# Substitutions in a nanobody against a Pseudovibrio DUF2190 family protein

Target, a DUF2190 family protein from Pseudovibrio: MAQNYIKSGERVTVVAGTGGAQSGKFYAVGAMSGISQTSAEEGDEYELDTTGGVYEYGKTGAQVWEQGVKLYYDEDTDTMTTTATDNTYAGVAEQPASVDATIGRIMLLRSF

Starting nanobody, numbered sequentially along its chain: QVQLQESGGGLVQAGGSLRLSCAASGNTSSIAYVGWYRQAPGKEREFVAGITRKRTYYADSVKGRFTISRDNAKNTVYLQMNSLKPEDTAVYYCAAMLKGEYYYYWGQGTQVTVSS

Modelled complex:
């Protein structure tokens, strides 16, 4: 083990911004993003899962998801979408979702 | 809670135009998404067009012919349908999703009939 090792970077402790953080909701912290494991008030710490987790998240009725399609967080709707423009890459569809589905499954993945 | 009422359906000849309206009342400030869906007899309901604050979405079968738009002052979403075809014949429904509530509120539907 490297002597400068601290911990796995899959989950990180971050400080909640304006409005706090809610467990199960997607947040971006600079270039880092993911789903909060805990709830926190503004200024308090919470745990952000940045990669590898599979979550249910909201989906609009405008899209069909095929398994493995890229998903992006749309903060205006608080949903995942296949539309990349002006949205934050979040991961991929872990399973298909029909056009009528209001929830789908996202597997969080890192992106650059 | 939000309530939706469609209007503007009717009979029109192929190649004609029609504008549908979806008027929303109740908790309209929380609406995150409004979509138009249609159902022809013996078929499953299908997506036609949708709108969020920033974007519009269209089914491939209606791109270039249909336009969705919003008048926030009237809490109304419109579907302008041009170059109508007999296969556009269906009951048209609007649906809304409120931010943070992941289910649809549906209108009652309006009939659109396109004759040849």
């Amino acid at each position: 083990m490297a002597q400068n090792y601290i911990k796995s970077g899959e989950r990180v402790t971050v400080v909640a911004g304006t409005g706090g953080a809610q467990s199960g909701k997607f947040y971006a912290v600079g270039a880092m993003s993911g789903i909060s494991q805990t709830s926190a008030e503004e200024g308090d710490e919470y745990e952000l899962d940045t990669t590898g987790g599979v979550y249910e998240y909201g989906k609009t009725g405008a899209q069909v998801w095929e398994q493995g399609v890229k998903l992006y967080y749309d903060e205006d709707t608080d949903t995942m979408t296949t539309t990349a423009t002006d949205n934050t890459y979040a991961g991929v569809a872990e399973q298909p979702a029909s056009v009528d589905a209001t929830i789908g499954r996202i597997m969080l993945l890192r992106s650059f | 809670q939000v309530q939706l009422q469609e209007s503007g359906g009717g009979l029109v000849q192929a190649g004609g135009s029609l504008r549908l309206s979806c008027a929303a009342s109740g908790n309209t400030s929380s609406i995150a998404y409004v979509g138009w869906y249609r159902q022809a007899p013996g078929k499953e309901r299908e997506f036609v067009a949708g709108i969020t604050r920033k974007r519009t979405y269209y089914a491939d079968s209606v791109k270039g012919r249909f336009t969705i738009s919003r008048d926030n002052a009237k809490n109304t979403v419109y579907l302008q349908m041009n170059s109508l075809k007999p296969e556009d014949t269906a009951v048209y429904y609007c649906a809304a999703m409120l931010k943070g509530e992941y289910y649809y509120y549906w209108g009652q539907g309006t009939q659109v009939t396109v004759s040849s």

All structures and binding outcomes here are computed predictions, not measurements.

## Step 1: A32R

With A32R, the nanobody is predicted to bind far worse. Binder Ala32, in the CDR1 loop, rests against target Thr77, but with arginine the complex cannot be modelled reliably. The long side chain probably lacks room, and the starting design stays.

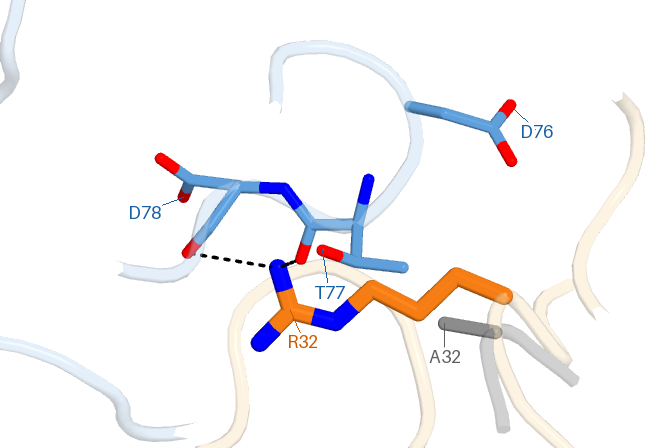
A32R near target Asp76, Thr77 and Asp78, with the old side chain gray, the new one orange and target residues blue. These views use one predicted model apiece and draw its polar contacts as dashes; only those that persist from model to model count as bonds in the text.

## Step 2: Y57M

Y57M gives a predicted loss. Binder Tyr57, in CDR2, lies against target Ala62, whereas methionine only grazes target Thr60. A flexible chain seems to cover this surface less well than a broad ring, so tyrosine is kept.

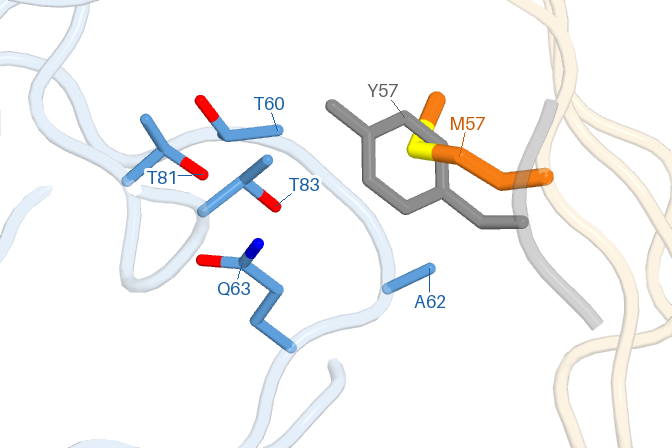
Y57M near target Thr60, Ala62 and Gln63.

## Step 3: Y103I

Predicted affinity is about the same with Y103I. Either side chain at this CDR3 position merely brushes target Thr102, which may explain the tolerance. Nearby, binder Tyr104 gains contact with target Asp100, while binder Tyr102 loses its hydrogen bond to target Lys25. The substitution is not carried forward.

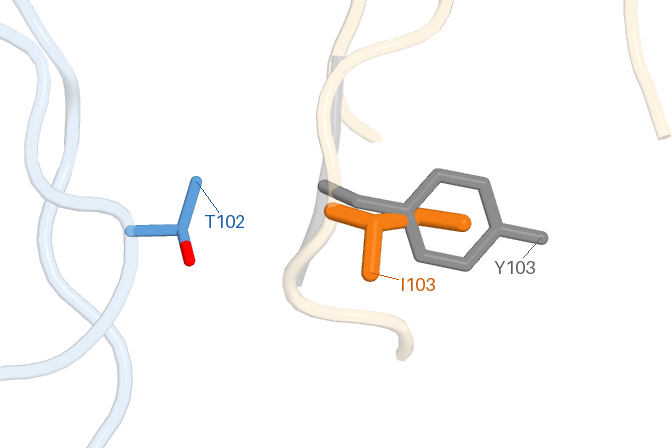
Y103I beside target Thr102.

## Step 4: Y102G

Y102G lowers predicted affinity. Binder Tyr102, in CDR3, nestles against target Gly58, Thr102 and Ile103, and hydrogen-bonds to Lys25 and to the side chain and backbone of Asp78. Glycine keeps only a bond from its backbone to target Thr102. The missing side-chain contacts likely account for the loss, and tyrosine stays.

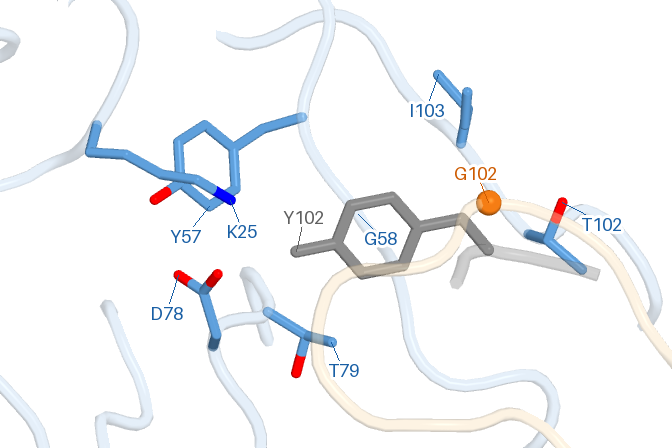
Y102G among target Lys25, Gly58, Asp78, Thr102 and Ile103.

## Step 5: K99H

The K99H variant is predicted to bind worse. Binder Lys99, in CDR3, touches target Thr77 and Asp78 and hydrogen-bonds to the backbone of Glu75. Histidine loses only that bond. Being shorter and mostly neutral, it may suit this acidic stretch less well, and it is dropped.

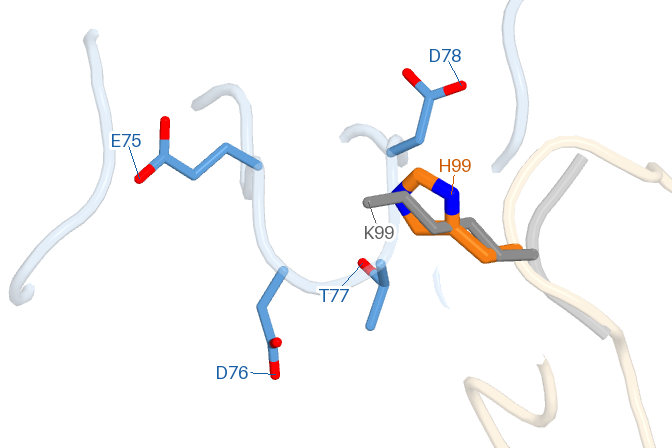
K99H beside target Glu75, Asp76, Thr77 and Asp78.

## Step 6: T52Y

T52Y brings a large predicted gain. Binder Thr52, in CDR2, touches only target Thr77. Tyrosine instead lies against target Thr60, Asp74 and Thr81 and hydrogen-bonds to Asp74. Its ring plausibly fills space that threonine cannot, while carrying a hydroxyl out to the carboxylate.

Neighbouring contacts also change and may contribute. Binder Arg53 now meets target Asp74, forming a salt bridge, and hydrogen-bonds to Asn87. Binder Lys54 no longer presses against target Asp76, and binder Arg55 and Lys99 lose their bonds to the target backbone. This variant becomes the best design so far.

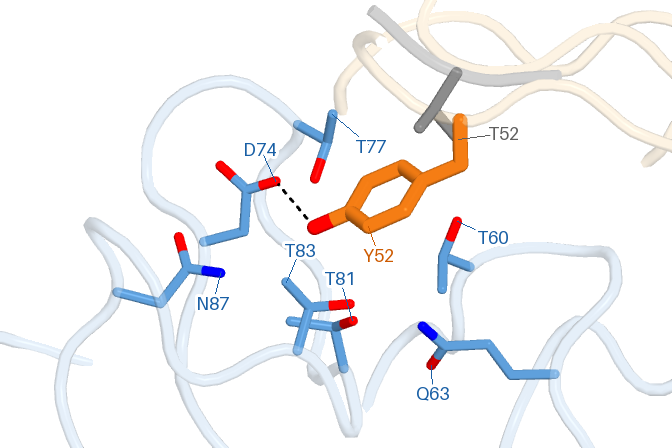
T52Y near target Thr60, Asp74, Thr77 and Thr81, with the old binder laid onto the new pose.

## Step 7: Y33T

Adding Y33T produces a predicted loss. Binder Tyr33, in CDR1, covers target Gly61 and Ala62, while threonine reaches only Gly61. Contacts shift elsewhere, including a new salt bridge from binder Lys99 to target Asp76, but apparently do not make up for the tyrosine, which is retained.

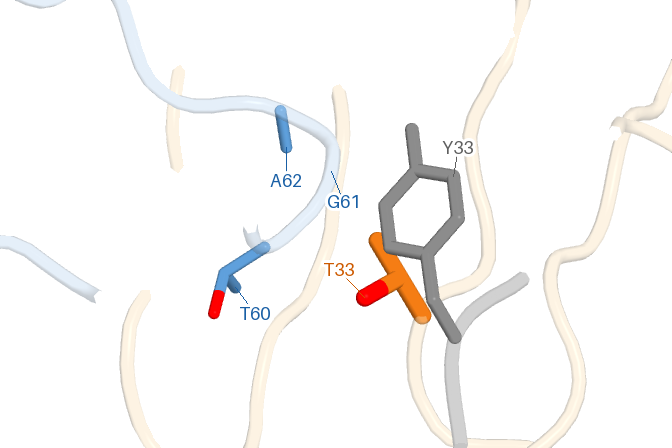
Y33T beside target Thr60, Gly61 and Ala62.

## Step 8: A32L

Predicted affinity is far lower with A32L. Binder Ala32 still sits against target Thr77, and leucine leaves no dependable model of the complex. Since leucine is uncharged yet fares like arginine, bulk is the likely problem. Alanine remains.

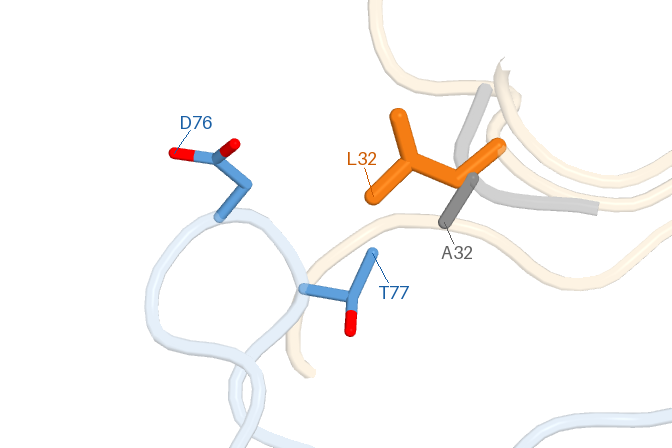
A32L near target Asp76 and Thr77.

## Step 9: R53L

R53L causes a large predicted loss and is set aside. Binder Arg53, in CDR2, forms salt bridges with target Asp74 and Asp76 and a hydrogen bond with Asn87. Leucine's side chain can make neither kind of interaction, which may be why the variant has no convincing placement on the target.

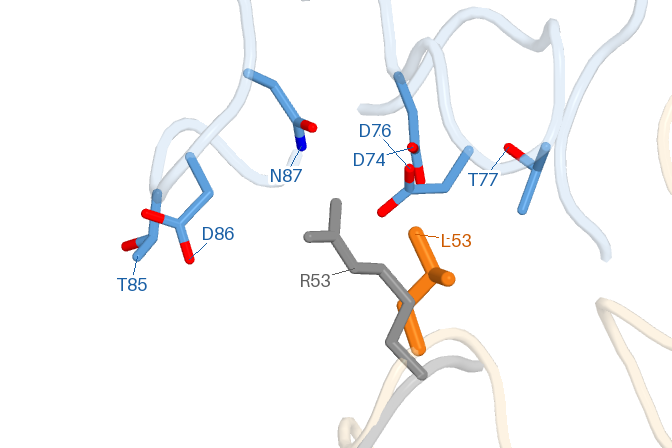
R53L near target Asp74, Asp76 and Asn87, with the variant laid onto the earlier design's pose.

## Step 10: Y104F

The Y104F variant is predicted to bind far worse. Binder Tyr104, in CDR3, rests on target Asp100 and Thr102 and hydrogen-bonds to the Asp100 backbone. Phenylalanine lacks only the hydroxyl, suggesting that this bond matters, although the variant's structure is too uncertain to confirm it. Tyrosine is kept.

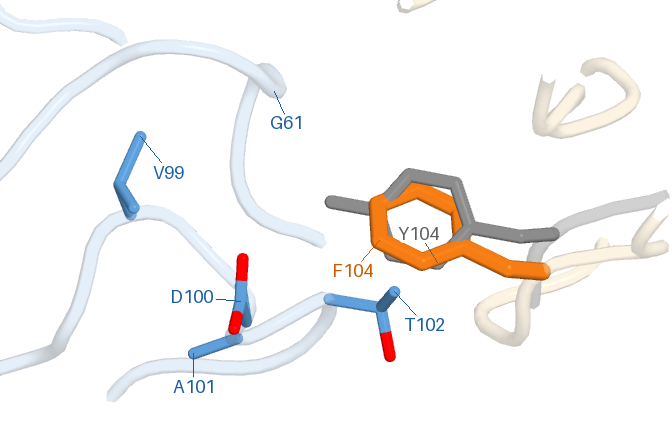
Y104F near target Gly61, Asp100 and Thr102.

## Step 11: Y102W

Y102W raises predicted affinity. Like tyrosine, binder Trp102 contacts target Gly58 and Ile103, hydrogen-bonds to the Asp78 backbone, and bonds through its own backbone to Thr102. It gives up the bonds to the target's Lys25 and Asp78 side chains but reaches target Tyr57. Elsewhere, binder Arg53 sits less snugly against target Asp74.

The larger ring seems worth more than the lost polar contacts, consistent with glycine's predicted loss here. The best design so far now carries T52Y+Y102W.

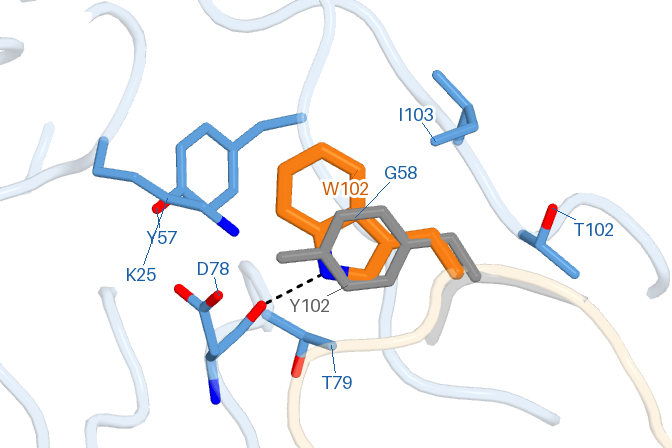
Y102W among target Lys25, Tyr57, Gly58, Asp78 and Ile103.

## Step 12: Y33F

With Y33F, predicted affinity is lower. The binder's ring still covers target Gly61 and Ala62, so the local contacts do not explain the result. Binder Tyr104 loses its bond to the backbone of target Asp100, hinting at an indirect effect. The substitution is dropped.

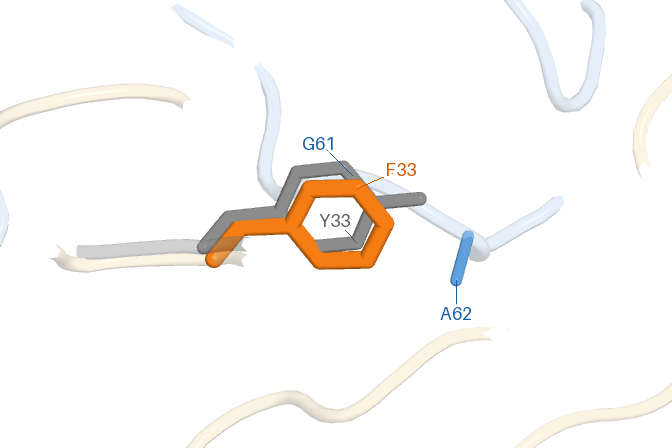
Y33F beside target Gly61 and Ala62.

## Step 13: R55G

R55G leaves predicted binding essentially unchanged. Binder Arg55, in CDR2, leans on target Thr83, whereas glycine makes no lasting contact. Either the arginine contributes little, or a new hydrogen bond from binder Tyr52 to target Thr81 offsets its removal. The best design so far keeps Arg55.

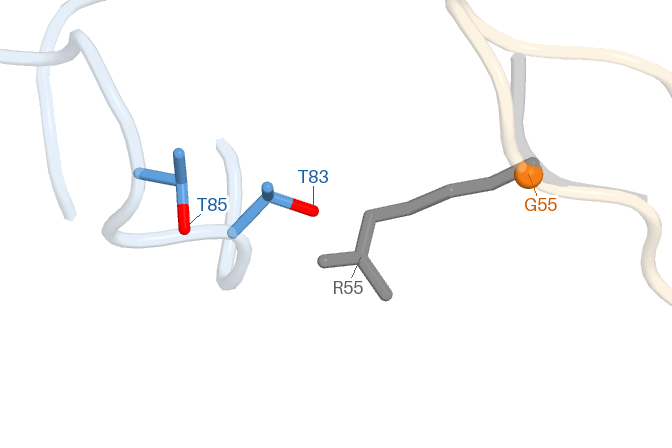
R55G near target Thr83 and Thr85.

## Step 14: Y52L

A large predicted loss follows Y52L. Leucine keeps the contact with target Thr60 but loses Asp74 and Thr81, including the hydrogen bond to Asp74. Closer contact between binder Arg53 and target Asp76 does not compensate. Like threonine, leucine probably lacks the necessary reach, so tyrosine stays.

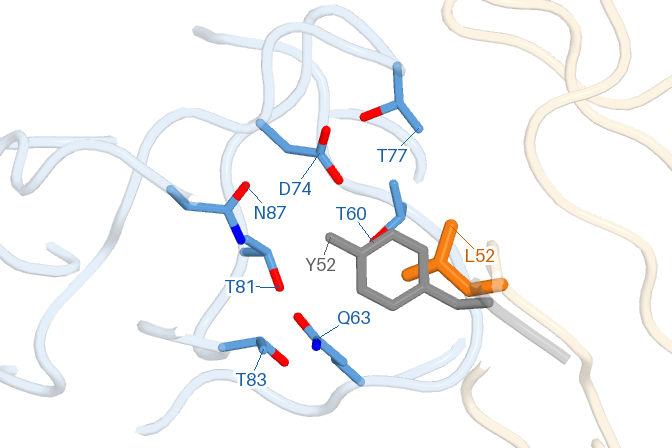
Y52L near target Thr60, Asp74 and Thr81.

## Step 15: R53Y

R53Y sharply lowers predicted affinity. Tyrosine touches target Asp76 but replaces neither arginine's salt bridges to Asp74 and Asp76 nor its hydrogen bonds to Asn87 and the Thr85 backbone. Binder Tyr52 also trades target Thr81 for Thr77, and binder Tyr57 loses target Gln63. Together with R53L, this suggests a need for a positive hydrogen-bond donor, and arginine remains.

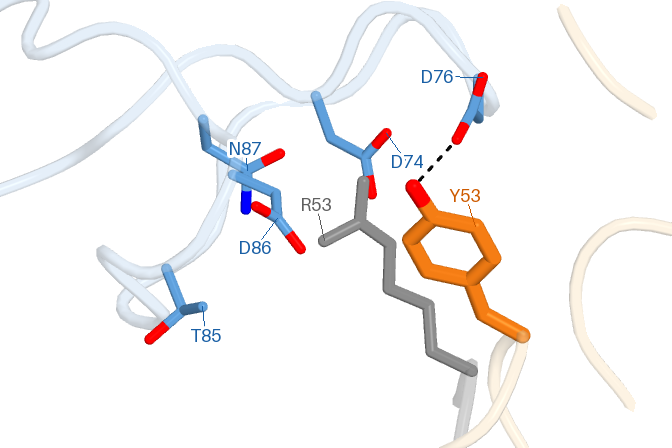
R53Y among target Asp74, Asp76, Thr85 and Asn87.

## Step 16: Y104D

With Y104D, the nanobody is predicted to bind far worse. No trustworthy complex emerges to compare with tyrosine's hold on target Asp100 and Thr102. Aspartate is probably too short for those contacts and may be repelled by Asp100. It is not kept.

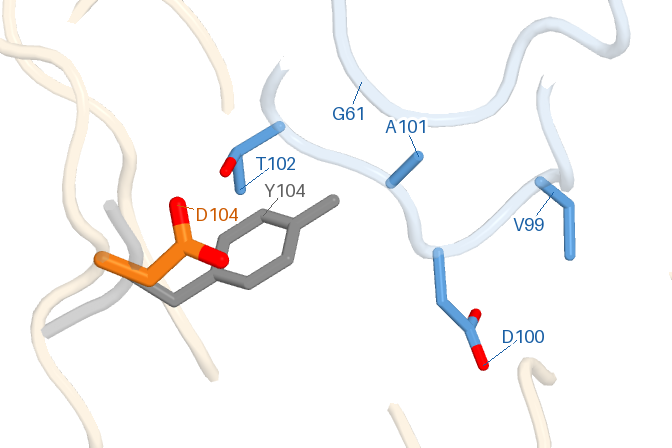
Y104D near target Asp100 and Thr102, with the variant laid onto the earlier design's pose.

## Step 17: Y104I

Y104I gives a large predicted loss and is discarded. The binder's placement is again uncertain, and isoleucine has no hydroxyl to offer the backbone of target Asp100. The replacements tried here suggest that tyrosine's ring and hydroxyl are needed together.

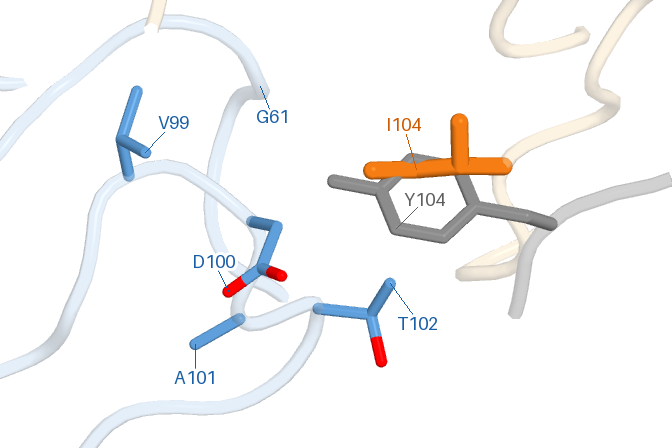
Y104I near target Gly61, Asp100 and Thr102.

## Step 18: Y33N

Predicted affinity falls steeply with Y33N. Asparagine removes the ring that covers target Gly61 and Ala62, and the complex is too uncertain to show why it fares worse than threonine. A small polar side chain appears to be no substitute for binder Tyr33, which stays.

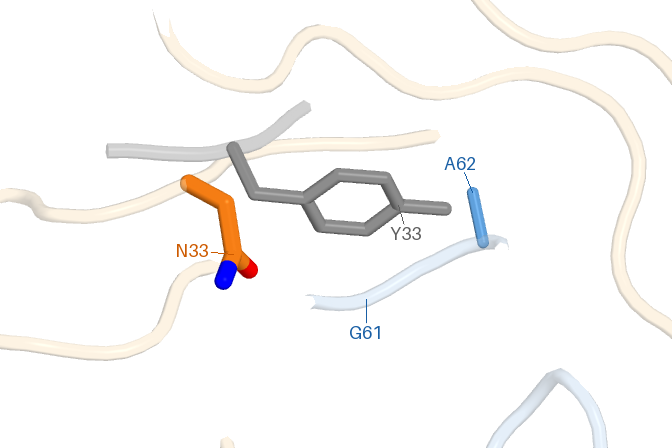
Y33N beside target Gly61 and Ala62.

## Step 19: A32L

A32L, now tried alongside T52Y+Y102W, is predicted to bind far worse and is dropped. Leucine touches target Thr77 as alanine does, but binder Gly100 and Trp102 lose their hydrogen bonds to the backbones of target Thr77 and Asp78, respectively. Binder Lys99 gains one to the backbone of target Asp76. The extra bulk plausibly disturbs how CDR3 sits on this stretch.

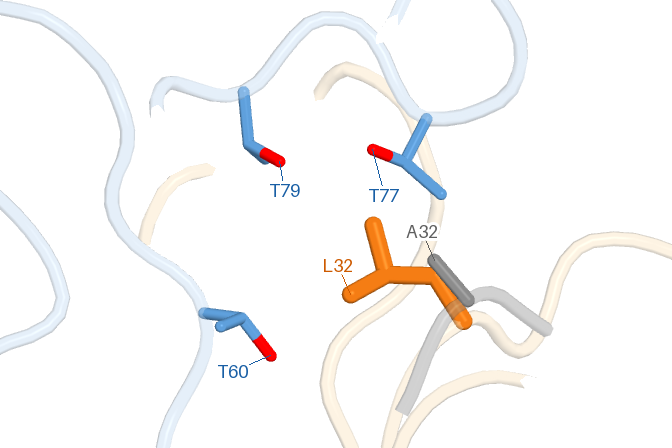
A32L near target Thr60, Thr77 and Thr79.

## The resulting design

The best design overall carries T52Y+Y102W and is predicted to bind far better than the start, with a confidently modelled interface.

Its sequence: QVQLQESGGGLVQAGGSLRLSCAASGNTSSIAYVGWYRQAPGKEREFVAGIYRKRTYYADSVKGRFTISRDNAKNTVYLQMNSLKPEDTAVYYCAAMLKGEWYYYWGQGTQVTVSS

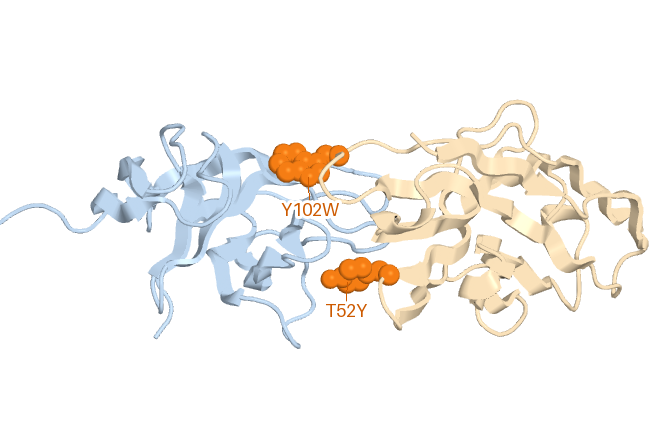
The whole final complex, with the target pale blue, the binder pale orange and the T52Y+Y102W side chains as orange spheres.

## What this target wants from a binder

The predictions favor large aromatic side chains at binder positions 52 and 102: tyrosine to span target Thr60, Asp74 and Thr81, and tryptophan to cover target Tyr57, Gly58 and Ile103. They favor arginine at binder position 53, facing the acidic target residues Asp74 and Asp76. Tyrosine is preferred at binder position 104, where it bonds to the backbone of target Asp100, and at 33, over target Gly61 and Ala62. Even phenylalanine brings a predicted loss at both.

Binder position 32 is best left small, and binder Tyr57 and Lys99 each outperform the one alternative tried. Binder positions 55 and 103 each tolerate a substitution without predicted benefit. The changes to avoid, according to the predictions, are adding bulk at 32, putting a neutral side chain at 53, and trimming the aromatic residues that carry the interface.